# Reading a minibinder interface on a DNA repair methyltransferase

The target is methylated-DNA--[protein]-cysteine S-methyltransferase from Nosocomiicoccus ampullae, a member of a family that repairs DNA by moving an alkyl group from a damaged base onto its own cysteine.

Target sequence: MEVIKEFPIGRLKIETKNNKIIKIVEVKEPITNTNDELLNRVIRELNEYFIGKRKDFSFSVELTGTEFEKTVLRHLMDVAYGNLTSYSELAENVKSKTYSRAVARVVANNQLLIIVPCHRVVRKDGNIGGFRLGEENKRYLLNLEKKFA

The site combines helical surfaces with neighboring loops and a bit of strand. It offers nonpolar groups at Pro8, Ile51, Tyr140, Leu144 and Phe148, along with charges at Glu6, Lys53, Glu136 and Lys147. The binder is a 93-residue minibinder that meets this surface with its second and third helices.

Starting binder sequence: GIMMDIYKKAGNPEEGRRMVSEVVEETLDLAIELRPYMTRKEYREIHDLLFDIRFISEKSGSEEAYEEMEKLLEKTLKILEKAMKRREERERQ

Backbone model:
């Protein structure tokens, strides 16, 4: 099942399979509607997130990729609302700091925007780093979370 | 206005926050409906304004806080009014 809706950071496609969220990514396709109960819950919770009403999500996700990639994403999901981590800190939590480049690739390829919080990973030198939807959108998400942290 | 009416009607701060939250959510629903008639910048601005209203409501129940929320809501409604006019113009065509 899938639906396409607009949010402050862009137009997002939300996909489900087997009662789990498998993808939240930017698309250019037209907005759609759905009667699916899970997709409507995701839309509601994302809308609540963007107006500061919600910090955590109630729905299940399915992570994909190699075991290394899934491990990176699991640790990333532990980074709480309003908190930040660095690529090297995330790499150390996963295996060691020497994996920072590999970890950065996994973070950059995140297919579950917002609910797997790749926007919370920044560089230690004060540079916010990359984000799939661009630096402006990353700053938007970080500023939003900082206010209610 | 709406926010000042809430300030006067609410029996306690928690009731006031709940009433403000209801207004924010209803306003967001209208913005979602009107999305085709506004720019991305306008849509983001509405979210920023509604977010700030919620933030103020969570931090203070003072008359000054409600006056600030009233001003933010007025800005939000002006953007929505423009979108509604664009919808009316497009429907006539």

Every structure and every effect on binding described here comes from computation, with nothing measured. Each design makes a substitution in the incumbent, meaning the best design so far, and is compared with it.

## 1. E58S

E58S is predicted to bind more weakly than the starting design. Binder Glu58, on helix 3, rests against target Phe148, whereas serine hardly reaches the ring. Elsewhere, binder Arg40 loses its hydrogen bond to the backbone of target Ile9.

Glutamate is easy to think of as just a charge, but its methylene groups also provide packing surface, and that reach is probably what serine lacks. Glu58 stays.

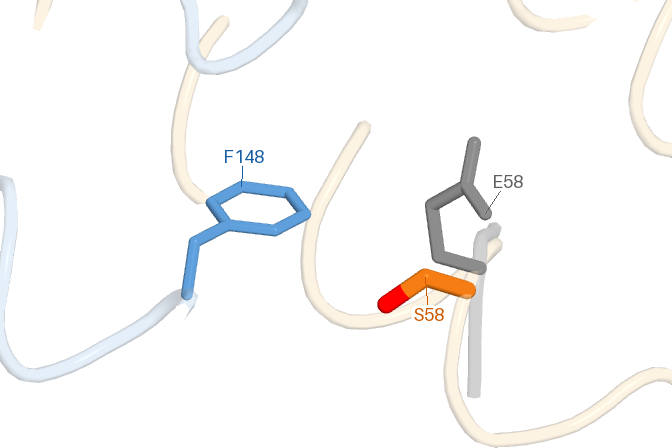
E58S beside target Phe148, with the old side chain in gray, the new one in orange and target residues in blue. These views use one predicted model apiece and draw its polar contacts as dashes; the text follows the consensus of the predictions, so the two can differ.

## 2. E25V

E25V is less likely to bind, by the model. On helix 2, binder Glu25 lies against target Lys53 and forms a salt bridge with it. Valine only grazes that lysine.

A short, branched hydrocarbon cannot pair with an ammonium group, so the substitution gives up charge and reach together, and either could account for the loss. The starting design remains the incumbent.

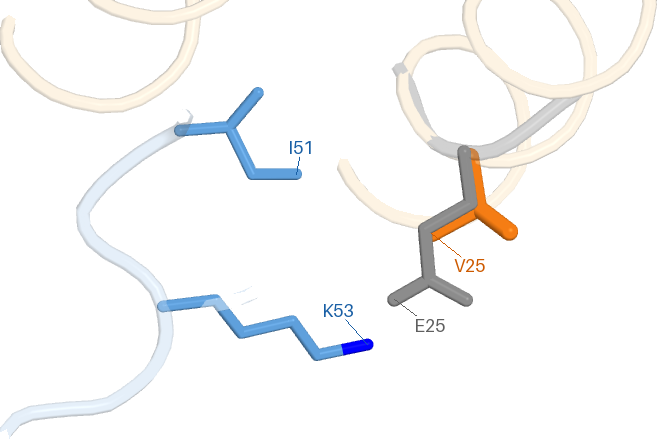
E25V shown with target Ile51 and Lys53.

## 3. H47D

H47D is expected to be a much weaker binder. Binder His47, on helix 3, packs against target Pro8. With aspartate there, the model cannot place the binder reliably, so there are no new contacts to interpret.

A plausible reading is that a small carboxylate is costly to strip of water beside a nonpolar proline, and makes a poor replacement for a flat ring. The substitution is dropped.

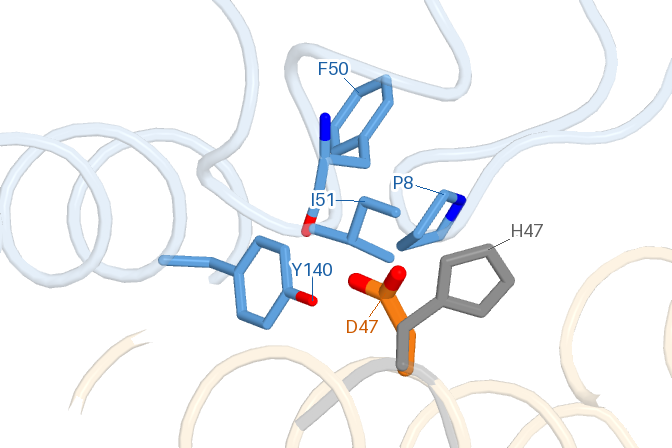
H47D overlaid on the incumbent's pose, with target Pro8, Phe50, Ile51 and Tyr140.

## 4. F55E

The model predicts F55E to be deleterious. Binder Phe55, on helix 3, packs against target Lys147 and Phe148, and glutamate makes only glancing contact with either. Binder Glu25 also stops packing on target Lys53, while binder Arg40 and Arg54 lose their hydrogen bonds to the target backbone at Ile9 and Ile51, respectively.

An acid near a lysine looks attractive on paper, but no salt bridge appears. This spot seems to favor a broad nonpolar face against the lysine's carbon chain and the neighboring ring. Phe55 is retained.

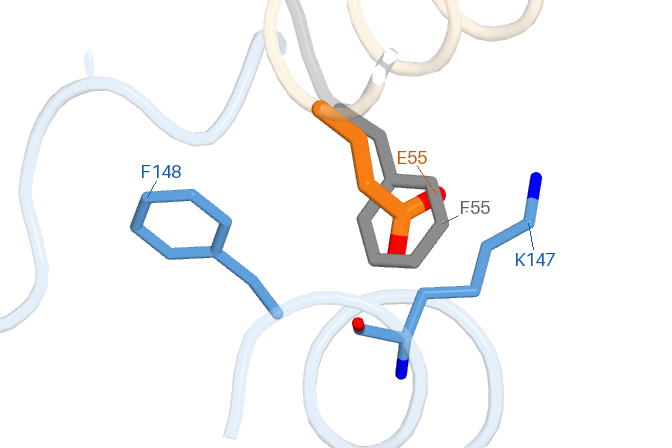
F55E next to target Lys147 and Phe148.

## 5. R54N

R54N is predicted to bind more tightly. Binder Arg54, on helix 3, hydrogen-bonds to the backbone of target Ile51 and packs against Ile51 and Lys53. Asparagine keeps the hydrogen bond and the Lys53 contact but gives up the packing on Ile51.

The surroundings adjust too. Binder His47 and Leu50 now pack on target Ile51, and binder Ser21 gains a hydrogen bond to target Lys53. Meanwhile, packing is lost between binder Glu25 and target Lys53, and between binder Phe55 and target Lys147.

The smaller amide may let its neighbors settle closer, and removing a positive charge beside a lysine could also help. This design becomes the incumbent.

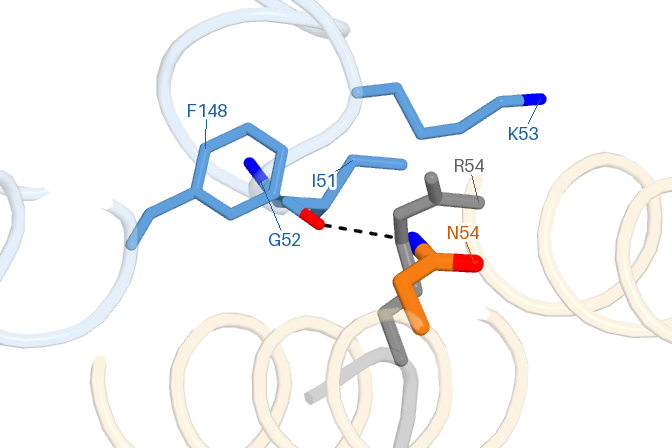
R54N among target Ile51, Gly52, Lys53 and Phe148.

## 6. L50K

With L50K, the design is far less likely to bind, by the model. In the incumbent, binder Leu50 on helix 3 touches target Ile51. The lysine variant yields no trustworthy arrangement of the complex.

Leucine against isoleucine is a natural hydrophobic pairing, and a charge probably fits badly there. Lysine might also disturb the packing between the binder's own helices, and the result cannot separate these possibilities. The R54N design carries on.

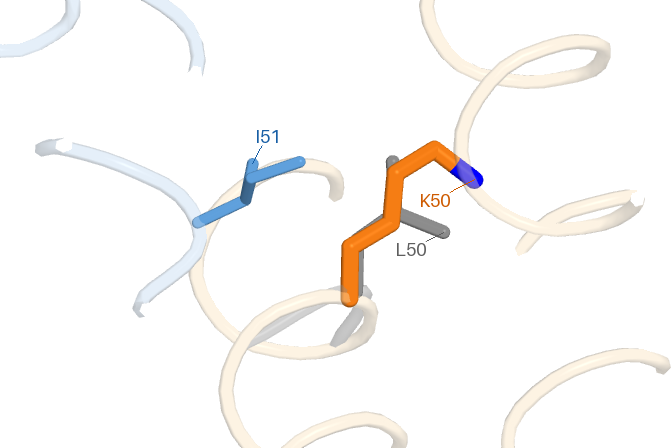
L50K shown with target Ile51.

## 7. H47Y

H47Y is expected to be a much stronger binder. Binder His47 packs on target Pro8 and Ile51 in the incumbent. Tyrosine keeps both, extends the packing to target Asn47 and Phe50, and hydrogen-bonds to that asparagine. Elsewhere, binder Phe55 regains its packing on target Lys147, and binder Arg40 loses a hydrogen bond to target Asn137.

Taken with the aspartate result, this suggests a mostly nonpolar patch with room for a larger ring and a polar partner at its edge. Tyrosine suits both features, although the share owed to its hydroxyl is not isolated. H47Y/R54N is the new incumbent.

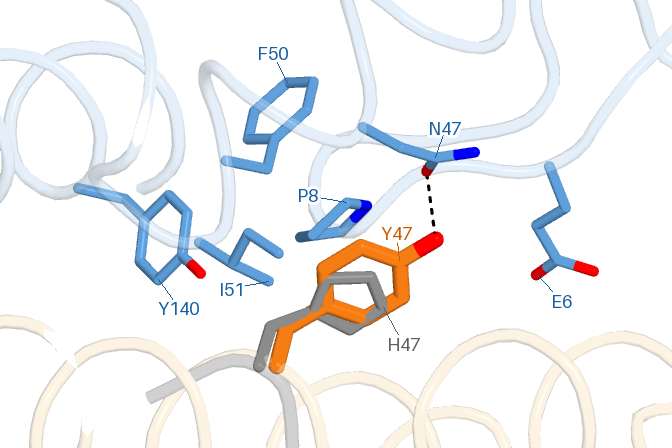
H47Y surrounded by target Glu6, Pro8, Asn47, Phe50, Ile51 and Tyr140.

## 8. V23A

V23A is predicted to be neutral. Binder position 23 lies on helix 2, and neither valine nor alanine makes a consistent contact with the target. Trimming the side chain therefore removes nothing obvious from the interface. With no gain, the incumbent keeps Val23.

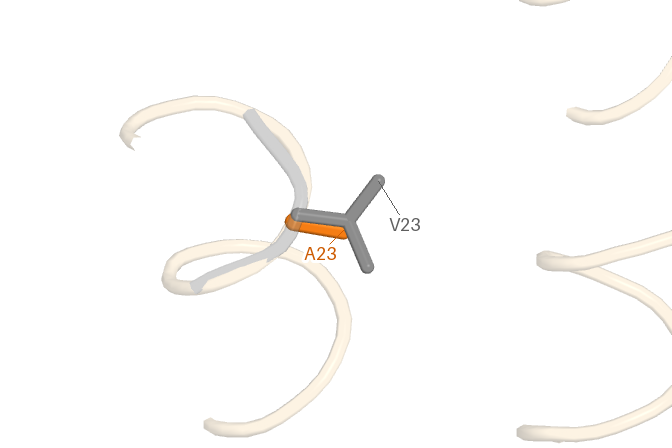
V23A, with no target residue near enough to be drawn.

## 9. R40S

Predicted binding is about the same with R40S. Binder Arg40, on helix 3, only brushes target Glu6 in the incumbent, and serine does likewise.

This arginine hydrogen-bonds to the target in the starting design, but those bonds are already gone, which probably explains the tolerance. A residue's value has to be judged in the current complex. The incumbent is unchanged.

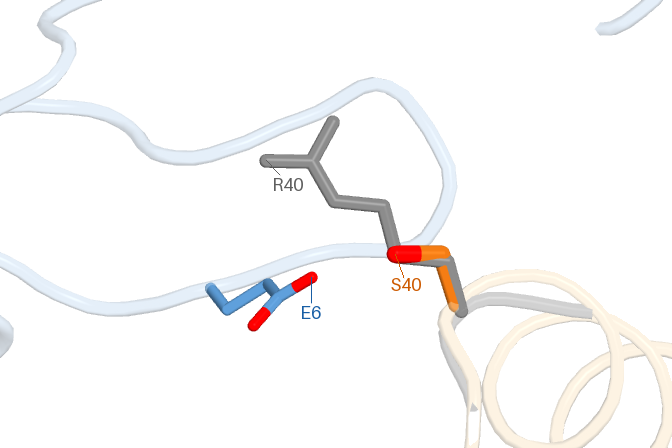
R40S near target Glu6.

## 10. R35Q

R35Q leaves predicted binding essentially unchanged. Binder Arg35, on helix 2, packs against target Glu6 and forms a salt bridge with it. Glutamine preserves the packing without the charge pair.

Salt bridges that remain exposed to water often contribute little, and that may be the case here. The substitution is not carried forward.

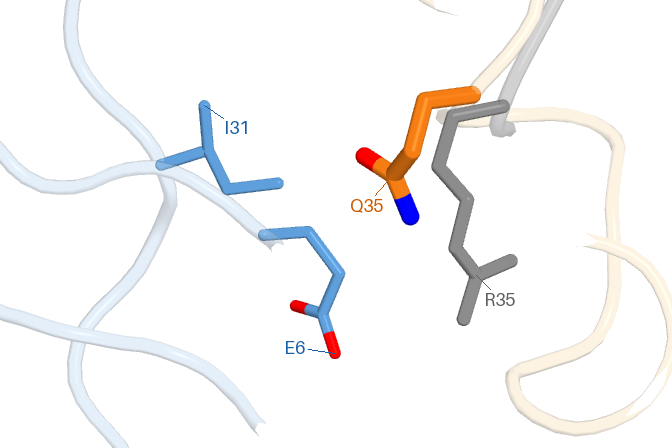
R35Q shown with target Glu6 and Ile31.

## 11. L28I

L28I is predicted to be strongly deleterious. Binder Leu28 reaches from helix 2 to pack on target Asn47 and Ile51, while isoleucine holds no lasting contact with the target.

The two residues are isomers, so shape is the likely cause. Isoleucine branches next to the backbone, whereas leucine branches one carbon farther out, apparently where this surface needs the bulk. Leu28 stays.

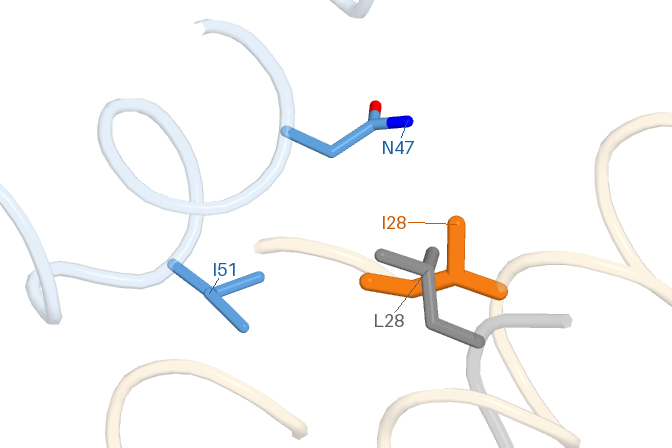
L28I facing target Asn47 and Ile51.

## 12. D48Y

D48Y is predicted to bind far more weakly. Binder Asp48, on helix 3, both hydrogen-bonds to target Tyr140 and packs against it. Tyrosine keeps the packing but loses the hydrogen bond, and binder Tyr47 stops packing on target Asn47.

A carboxylate is a good acceptor for a phenolic hydroxyl. The bulky ring seems unable to replace that interaction and may also shift its neighbor. The substitution is set aside.

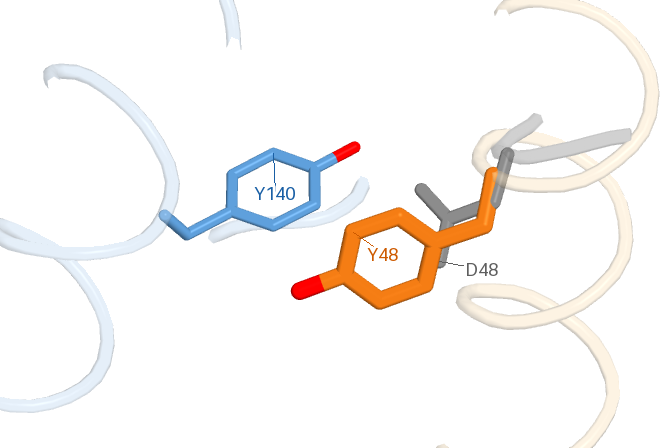
D48Y against target Tyr140.

## 13. D48P

D48P is expected to be a much weaker binder than the incumbent. Proline loses the hydrogen bond from binder Asp48 to target Tyr140 and scarcely meets the ring. The salt bridge between binder Arg44 and target Glu136 also disappears, as does the packing of binder Tyr47 on target Asn47.

Proline has no backbone NH to donate within a helix, so distortion of helix 3 probably compounds the local loss. The incumbent stands.

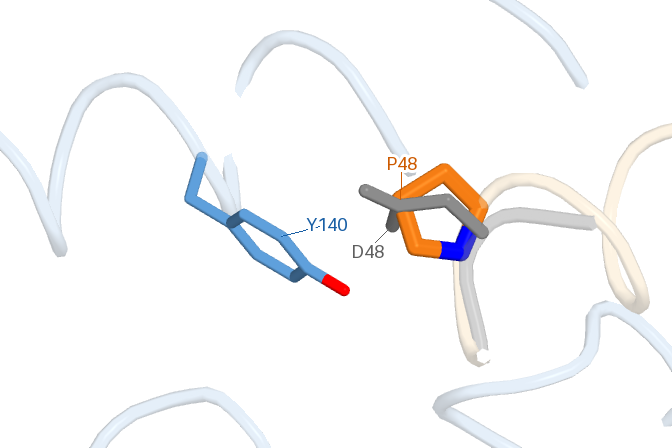
D48P beside target Tyr140.

## 14. D48H

D48H is less likely to bind, by the model, though the drop is smaller than with tyrosine or proline. Histidine at binder position 48 makes only marginal contact with target Tyr140, in place of aspartate's packing and hydrogen bond.

All three replacements lose that bond, which suggests that the short acid has the geometry to make it. Histidine may cost less because the neighboring contacts survive. Asp48 is kept.

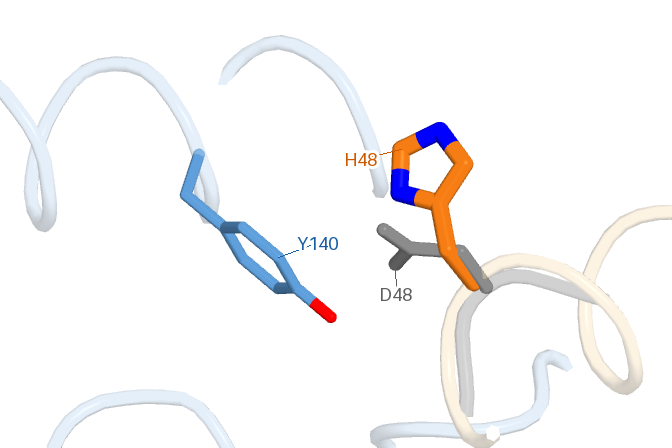
D48H shown with target Tyr140.

## 15. D52S

D52S is predicted to weaken binding. Binder Asp52, on helix 3, forms a salt bridge with target Lys147, which serine replaces with a hydrogen bond. Binder Tyr47, Phe55 and Glu58 also lose their packing on target Asn47, Lys147 and Phe148, respectively.

Unlike the salt bridge at binder Arg35, this one appears to matter, perhaps because it steadies the lysine and the helix lying across it. The substitution is not adopted.

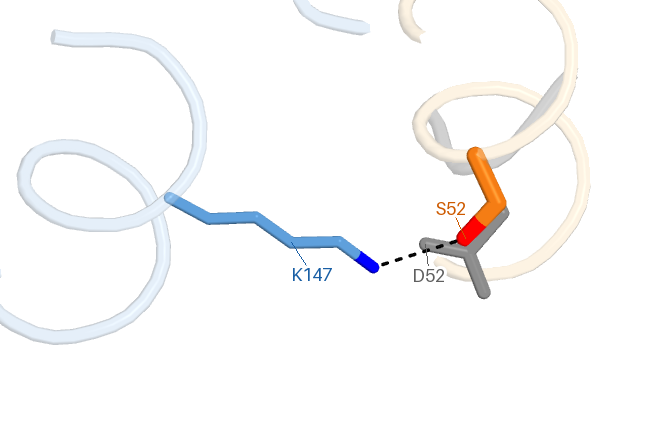
D52S next to target Lys147.

## The final design and what the predictions favor

The best design overall is H47Y/R54N. It is expected to be a much stronger binder than the starting design, and its interface is modelled with confidence.

Final binder sequence: GIMMDIYKKAGNPEEGRRMVSEVVEETLDLAIELRPYMTRKEYREIYDLLFDINFISEKSGSEEAYEEMEKLLEKTLKILEKAMKRREERERQ

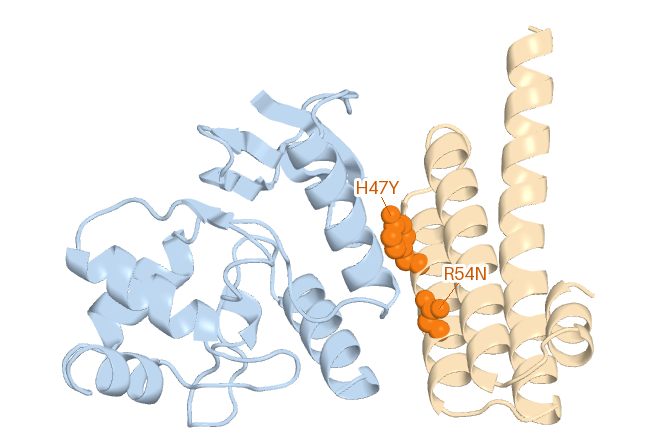
The whole final complex, with the target in pale blue, the binder in pale orange and the H47Y/R54N side chains as orange spheres.

The predictions favor closely fitted nonpolar and aromatic side chains around target Ile51 and Phe148. Binder Tyr47 covers the patch beside target Pro8, binder Leu28 supplies the shape to reach target Ile51, and binder Phe55 and Glu58 lie against target Phe148. Binder Phe51 spans target Ile51, Gly52, Leu144, Lys147 and Phe148, and binder Arg44 engages target Pro8, Glu136, Asn137 and Tyr140, although neither position is tested by substitution.

On the polar side, the model prefers binder Asp48 for target Tyr140, binder Asp52 for target Lys147, and a compact, neutral binder Asn54 for the backbone of target Ile51. Binder Glu25 is favored opposite target Lys53, despite sitting near the like charge of target Glu48. Binder positions 23, 35 and 40 tolerate the substitutions tried.

The changes to avoid in the binder, by these predictions, are aspartate at 47, lysine at 50, glutamate at 55, isoleucine at 28, shortened side chains at 25 and 58, and loss of the acid at 48 or 52.